# Fitting a minibinder to a Micromonosporaceae secreted protein

The surface our binder covered had a helix on one side, short strands beside it, and a loop rich in glycine and proline, with the end of the chain nearby. It belonged to a secreted protein or lipoprotein from Micromonosporaceae, possibly a single domain of it.

Here is the target: MRPPDRPPAPAPADRATDERAAEKAALDAYSGYLDASRTAGGRGDPHAPELSRFLADPLLTRVRMAILQAKEHGAMRTGTLKSDPSVTAVSLDSVPATVDIQDCLDATGYRLVYVKDRRVVPGSGGKRYLATATATRYADGRWRISTGAAHQDQPC

And here is the 94-residue starting binder: SKEKLKVVAKQYEFAKELFETYGNKLFNKFLNDFEKLAKKKENASSKKFKKELKKIYEKIKKEVDPEDLENLEEIYKFFVENIEELKKIVLESQ

Here is the predicted structure of the unmutated complex.
């Protein structure tokens, strides 16, 4: 019993359509990652279900540990991030498929405060800097952000 | 006083842990100058020490980007409010 033949490899227009869909899914995952990190961090909840929806390891563990560290010090995230991301690479032929993202991330209003009195944790305020991330497609068909870096020495 | 020292020590440790995560090393830059001042002027009154600390603040303020000014102000406030505790912490970490 042979499976039915499938059409030949996709034409260039089909590849472009697949890449645009991957870019959109990756940027949606990136937006979800930032929002999940902000809201989970603002609750002190390192196991918020939205984290694993948009993040994968090793980034997921790193974000969970940051939230736990702040919680152990009686601190939580506050403020907002202003994101302006773009896709820098699409690799649908790799296993797993990936999309690379670059973002001029404005974290100037994003900081830690002590829960008790809402005083700012010294040195916790952010900057406007270059952030990079990799979105990875997983076996369940979901895109998640698996790696990320804040290049705080590269203002933008 | 003893309870305040415990609180300040925990806040100090947390702030040190964060410099790579959230800051551009401002806390450690300020701390390095504070440590030098504390070693040099260990027995100075709090009033004299505050005056020298303001000089550290003004020096660093000239060197930072405008986006860092609020962060620097919060660091300065932490050190000014907790001079005696922080002097003890940094001198005893030898």
């Amino acid at each position: 019993m042979r499976p039915p033949d499938r059409p030949p490899a996709p034409a260039p227009a089909d590849r472009a359509t697949d890449e645009r869909a991957a870019e959109k899914a990756a940027l949606d995952a990136y937006s979800g990652y930032l929002d999940a990190s902000r809201t989970a961090g603002g609750r002190g909840d390192p196991h918020a279900p939205e984290l694993s929806r948009f993040l994968a390891d090793p980034l997921l563990t790193r974000v969970r540990m940051a939230i736990l560290q702040a919680k152990e010090h009686g601190a939580m995230r506050t403020g907002t991030l202003k994101s302006d991301p773009s896709v820098t690479a699409v690799s649908l032929d790799s296993v797993p498929a990936t999309v690379d993202i670059q973002d001029c991330l404005d974290a100037t209003g994003y900081r830690l405060v002590y829960v008790k009195d809402r005083r700012v944790v010294p040195g916790s305020g952010g900057k406007r800097y270059l952030a990079t991330a990799t979105a990875t497609r997983y076996a369940d068909g979901r895109w998640r952000i698996s790696t990320g870096a804040a290049h705080q020495d590269q203002p933008c | 006083s003893k309870e305040k020292l415990k609180v300040v020590a925990k806040q100090y440790e947390f702030a040190k842990e964060l410099f790579e995560t959230y800051g551009n090393k401002l806390f450690n830059k300020f701390l390095n100058d504070f440590e030098k001042l504390a070693k040099k002027k260990e027995n100075a009154s709090s009033k004299k020490f505050k005056k020298e600390l303001k000089k550290i603040y003004e020096k660093i303020k000239k060197e930072v980007d405008p986006e860092d000014l609020e962060n620097l102000e919060e660091i300065y406030k932490f050190f000014v409010e907790n001079i005696e505790e922080l002097k003890k912490i940094v001198l005893e970490s030898q």

Nothing was measured: the structures were predicted, and each change was judged from the modelled interface.

At the start, binder F14 lay against the target's helix and strands, including H73, L112 and Y114, while binder F27, I75 and F78 met target P122 in the loop. At each step, a script mutated the best binder so far, which I'll call the incumbent.

## Around target P122 and Y114

We began with E70D and F78H, which computed as negative for binding against the starting design. The shorter D70 lost the salt bridge to target R111. H78 still met target P122, though a polar ring may cover proline less well than phenylalanine.

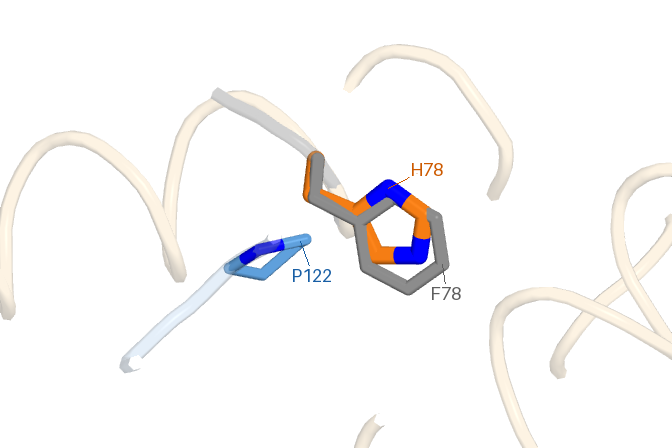
F78H beside target P122, with the old side chain gray, the new one orange and the target blue. Throughout, dashed lines are the polar contacts of just the one model drawn; the text follows the consensus of the predictions, so the two can differ.

Predicted binding after Q11I and F27G was far weaker. Binder Q11 had rested on target Y114 and F27 on target P122, and the variant could not be placed reliably. Glycine removes a ring and tends to destabilize helices, so both packing and fold may have suffered.

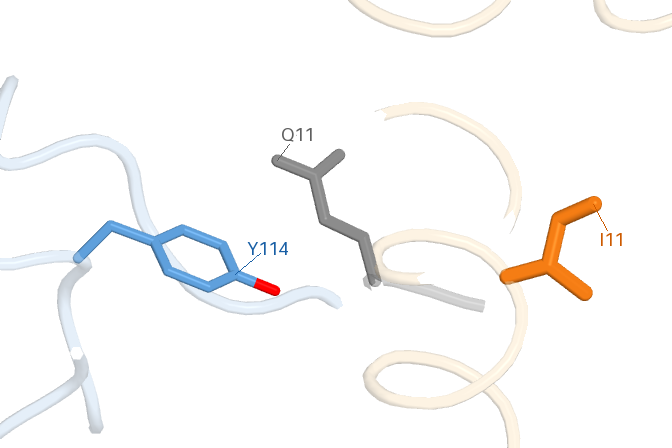
Q11I near target Y114, with the variant laid onto the earlier pose.

Q11E and V80A, placed in the incumbent, shifted predicted binding favorably. Binder E11 stayed against target Y114 and added a salt bridge to target R119, which binder E81 gave up. Position 80 touched the target in neither form, so the new charge was the likelier cause. We carried both mutations forward.

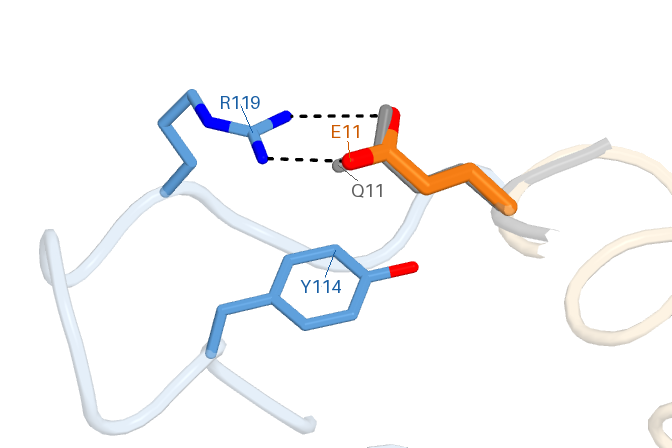
Q11E with target Y114 and R119.

## Between the target's helix and loop

Next, E20A and T21Q computed as negative for binding against this new incumbent. Alanine gave up the salt bridge to target R62. Binder T21 had hydrogen-bonded to the backbone of target G123, whereas Q21 only grazed target Q69, and the binder shifted.

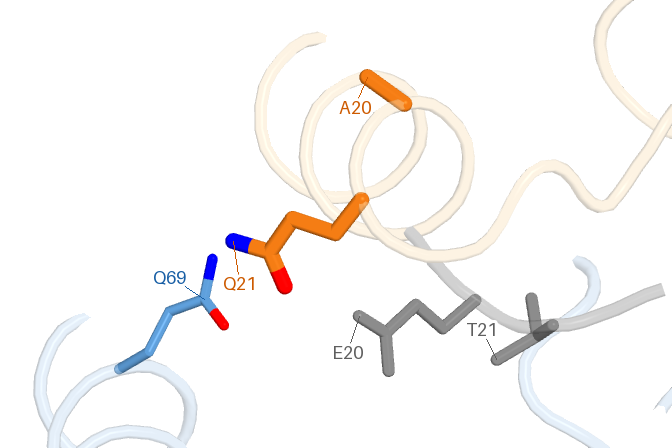
T21Q and E20A near target Q69, with the old binder laid onto the new pose.

Modelled binding after E11D, F14W, K25R and N71L was far weaker. The shorter D11 lost target Y114 and R119. W14, perhaps too bulky, kept target Q69 and H73 but left the strands. Binder L71 lost asparagine's hydrogen bond to the target loop, while position 25 remained out of contact.

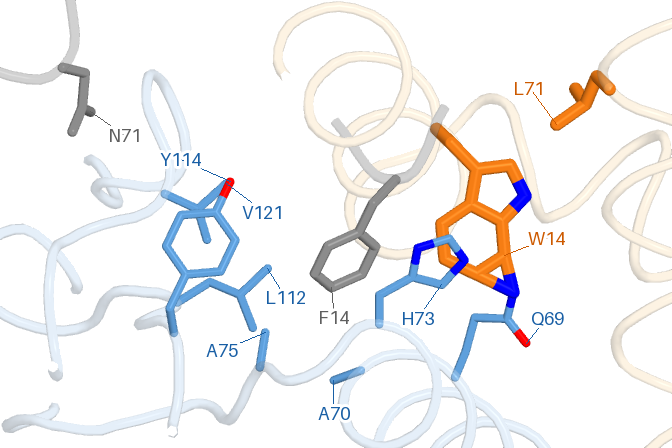
F14W and N71L, with target residues including Q69, H73, L112 and Y114.

E20K, T21Q, Y22E and F78W left predicted binding about where it was, and the incumbent stayed. Binder positions 20 to 22 all lost their contacts, while W78 kept target P122. In a shifted pose, binder F19 gained target G123 and S124, which may have compensated.

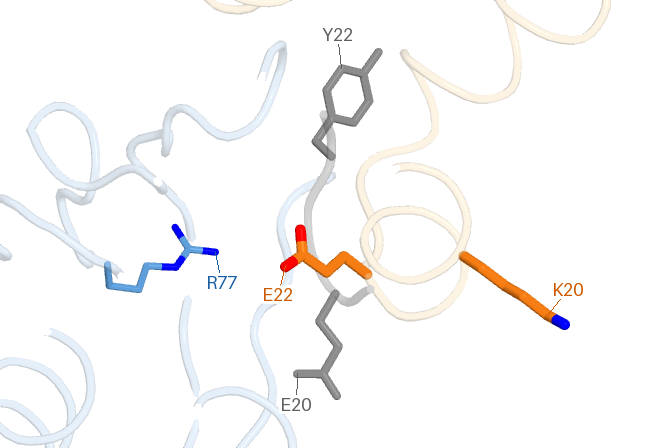
Y22E and E20K near target R77, with the old binder laid onto the new pose.

F14Y, D65L, E67D and E70R computed as negative for binding. Binder Y14 kept most of phenylalanine's neighbors, but L65 lost the salt bridge to target K127, and D67 left target T108. R70 put a positive charge beside target R111, a plausible source of repulsion.

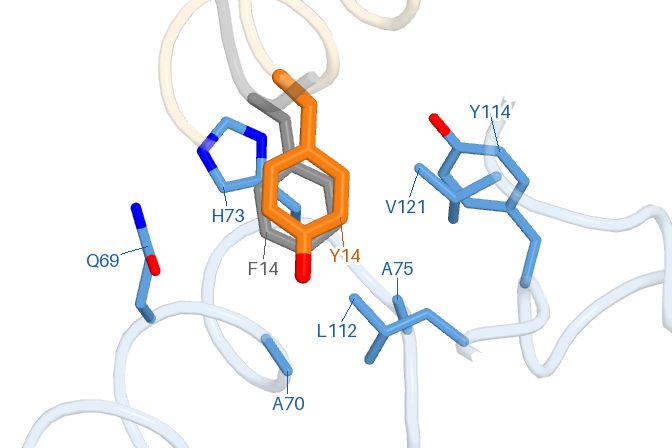
F14Y among target residues including H73, A75, Y114 and V121.

Expected binding after E17D, F19Y, F27L and E70P was far weaker, and no dependable pose emerged. The mutations altered binder residues that had touched target Q69, A66, P122 and R111, respectively. Proline may also have disrupted the binder's fourth helix.

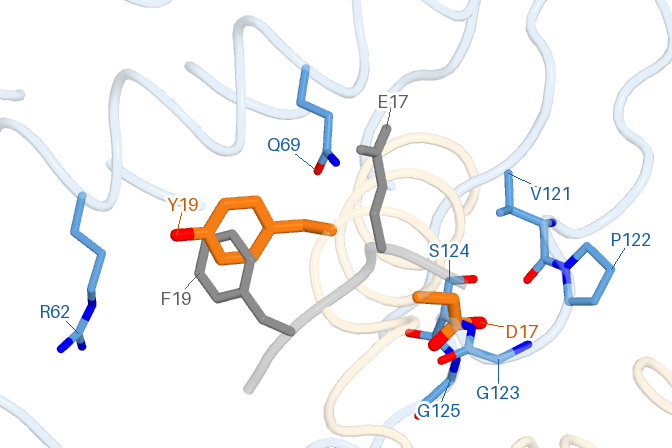
F19Y and E17D near target R62, Q69 and V121 to G125, with the variant laid onto the earlier pose.

E17H, L18V, N24L and D68W shifted predicted binding very unfavorably. Binder H17 gained a hydrogen bond to target Q69, but V18 lost target V121, L24 lost a backbone bond to target G123, and W68 could not form the salt bridge to target K127. Loosening the hold on the loop probably outweighed the gain.

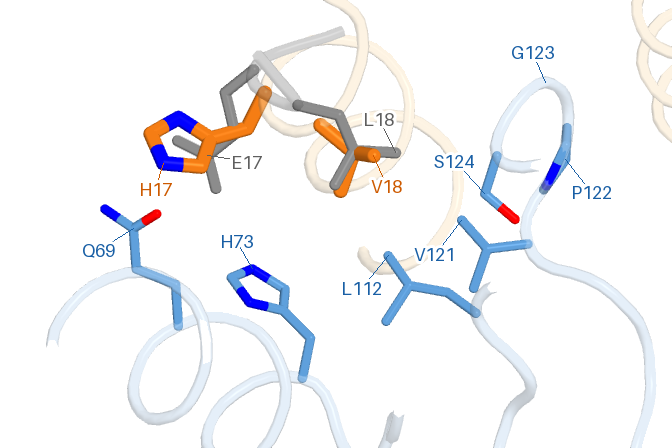
L18V and E17H with target Q69, H73, L112 and V121 to S124.

A15M, L18W, Y22Q and F27Q computed as positive for binding. The binder shifted, and its large W18 ring spanned target A66, Q69 and L112, joining helix to strand. Binder M15 lay on target P122, Q22 made a backbone hydrogen bond with target Q152, and Q27 traded proline packing for a bond to the backbone of target G123. We could not divide the credit, and all four entered the incumbent.

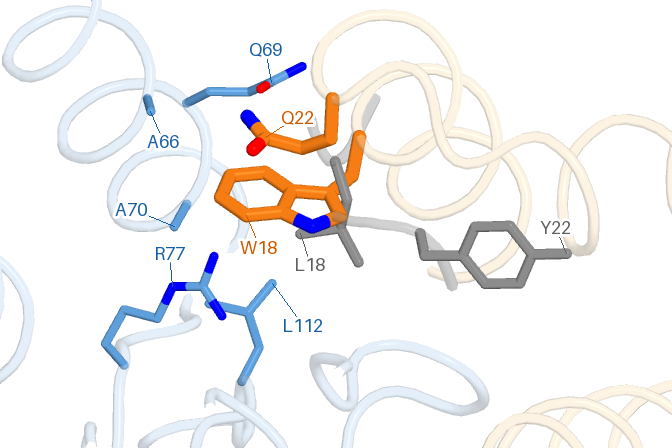
Y22Q and L18W with target A66, Q69, R77 and L112, with the old binder laid onto the new pose.

## The loop and the target's C-terminal end

Predicted binding after M15Q and F78G was far weaker, with no trustworthy placement. Both original side chains had covered target P122. Making one polar and removing the other probably stripped that proline of its nonpolar partners.

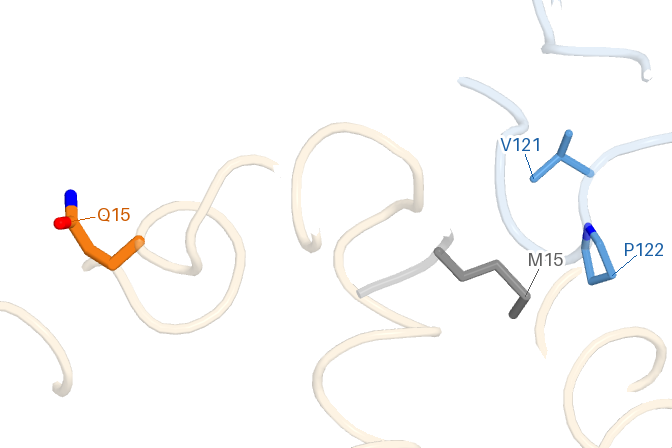
M15Q near target V121 and P122, with the variant laid onto the earlier pose.

K25Q and E67D shifted modelled binding unfavorably. Binder K25 had only brushed target D153, and D67 actually added contacts with target T108 and K127, so local changes explained little. Farther away, binder F14 lost target Y114, and binder E17 and T21 lost hydrogen bonds to the target helix.

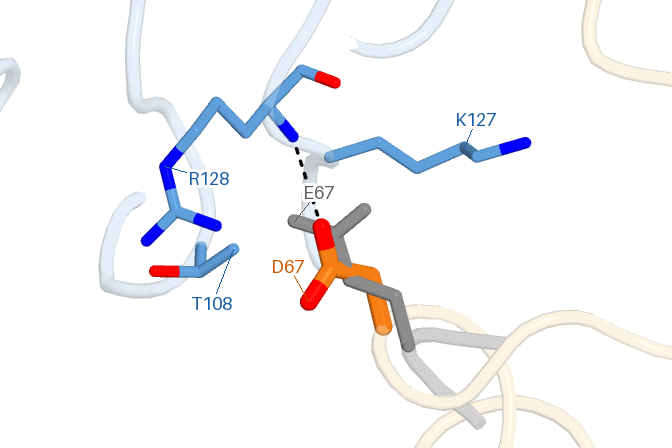
E67D with target T108, K127 and R128.

E11Q, M15A, W18L and Q22Y computed as strongly negative for binding. Each restored a starting residue. The salt bridge to target R119 disappeared, A15 scarcely reached target P122, L18 left the target helix, and Y22 lost the bond to target Q152. This supported their predecessors as a group.

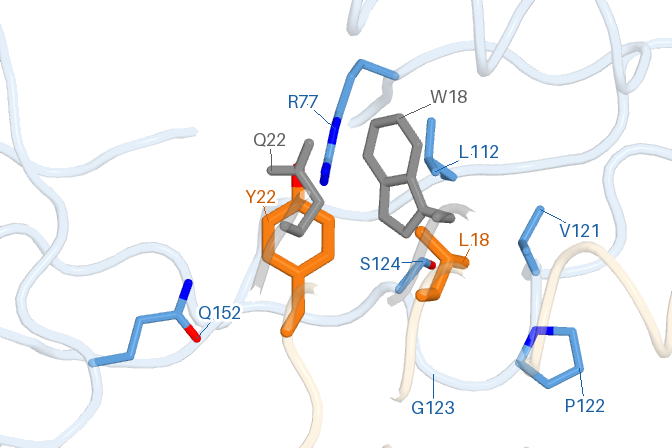
W18L and Q22Y with target residues including R77, L112, S124 and Q152.

Expected binding after G23T, D65M, F79L and L86A was stronger. Binder T23 made a backbone hydrogen bond with target Q152, and M65 lay against target D153 and P155. Methionine plausibly suited a proline and an acid better than aspartate had. Binder positions 79 and 86 made no lasting contact, though they might have altered the fold. All four were carried forward.

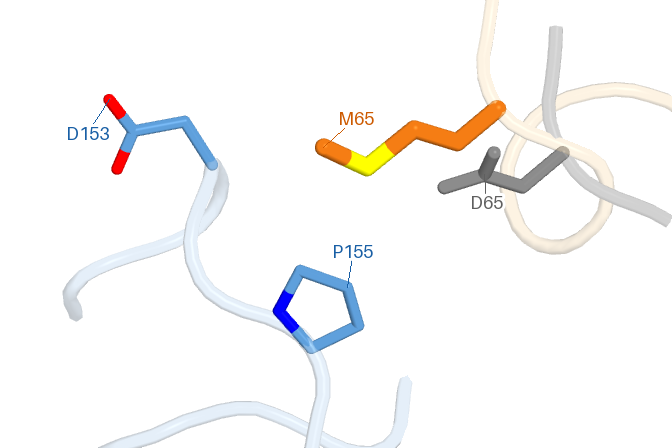
D65M with target D153 and P155.

## Across the target's strands and loop

W18Y, T21Q, E67A and A86L shifted predicted binding unfavorably. Binder Y18 hydrogen-bonded to target R77 but lost target A66 and Q69, suggesting that the smaller ring could not span helix and strand. Q21 lost the bond to target Q69, and A67 exchanged target P155 for K127. Position 86 stayed clear of the target.

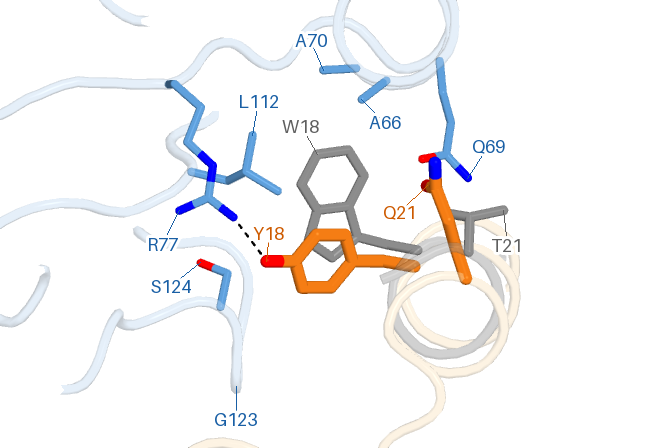
W18Y and T21Q with target residues including A66, Q69, R77 and L112.

E17F, T23D, M65Q and E74F computed as strongly negative for binding, without a credible pose. Binder E17 had hydrogen-bonded to target H73, and E74 to the backbone of target G123, bonds that phenylalanine's ring cannot make. The other mutations changed the residues facing target Q152 and P155.

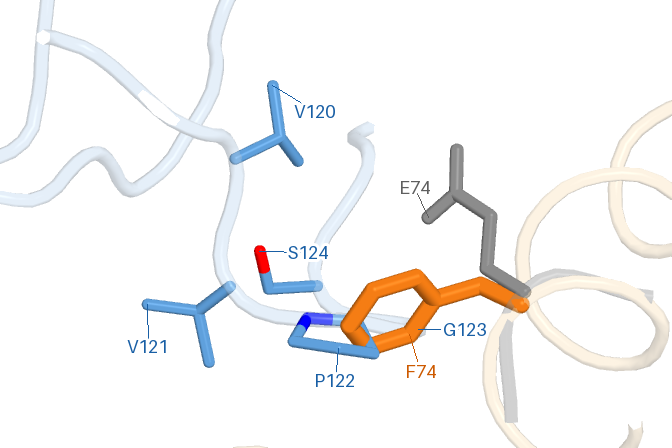
E74F near target V120 to S124, with the variant laid onto the earlier pose.

Modelled binding after E11Y, M15E, Q22I and E67I was far weaker, and the pose was again uncertain. Binder Y11 lacked the charge for target R119, E15 put a charge where methionine had covered target P122, and I22 had no side-chain group to bond with target R77. Binder E67 had rested on target P155. Any of these changes could have contributed.

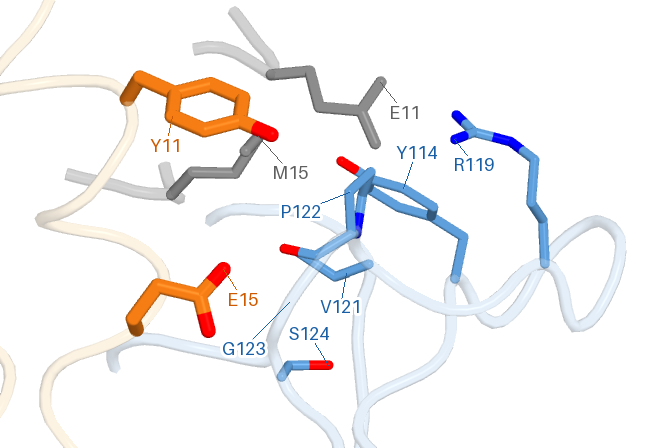
E11Y and M15E near target Y114, R119 and P122, with the variant laid onto the earlier pose.

K2E, W18Y, T21Q and E70K shifted predicted binding very unfavorably. Binder Y18 again left the target helix, and binder E11 and Q22 lost their hydrogen bonds to target Y114 and R77. Yet Q21 kept a bond to target Q69, and binder positions 2 and 70 had no lasting contacts, so the contacts did not explain why this drop exceeded the earlier one with W18Y.

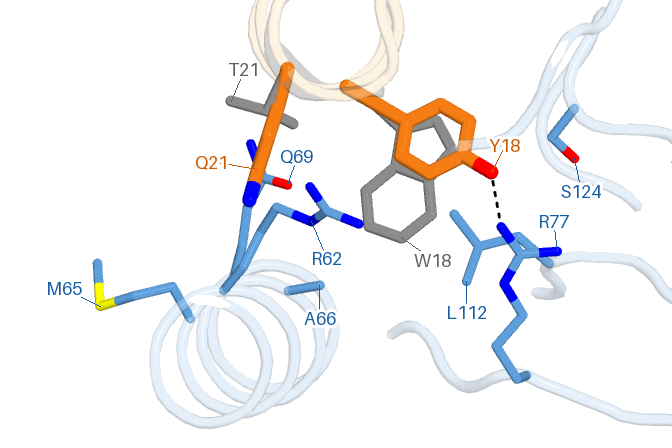
W18Y and T21Q with target residues including A66, Q69, R77, L112 and S124.

## The whole interface

The best design was the incumbent formed by G23T, D65M, F79L and L86A, which also carried Q11E, V80A, A15M, L18W, Y22Q and F27Q. Its modelled interface was confident, and its predicted binding far exceeded that of the start.

Its sequence was: SKEKLKVVAKEYEFMKEWFETQTNKLQNKFLNDFEKLAKKKENASSKKFKKELKKIYEKIKKEVMPEDLENLEEIYKFLAENIEEAKKIVLESQ

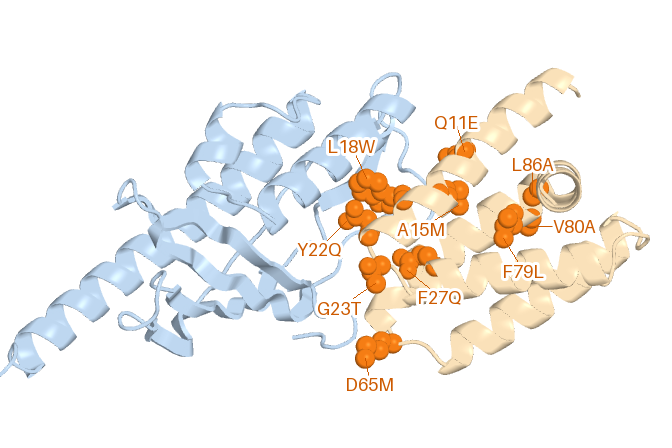
The final complex, with the target pale blue, the binder pale orange and side chains that differ from the start as orange spheres.

So what did this target want? Mutations always came in groups, so each preference is an inference. The predictions favored aromatic anchors across its helix and strands: binder F14 against target H73, L112 and Y114, and binder W18 reaching from target A66 to R77. They favored nonpolar cover for the target's prolines, with binder M15 and F78 on P122 and binder M65 on P155.

Around these, they favored acids at binder 11 and 68, facing target R119 and K127. They also favored hydrogen-bonding partners: binder E17 and T21 for the target helix, binder 22 to 24 for target Q152, and binder Q27, N71 and E74 for the loop's exposed backbone.

The predictions argued against shrinking binder W18, enlarging F14, removing the long acid at 11, or stripping the cover from target P122. Variants that put glycine or proline into the binder's helices, or swapped its loop-facing polar residues for greasy ones, also fared poorly in the models.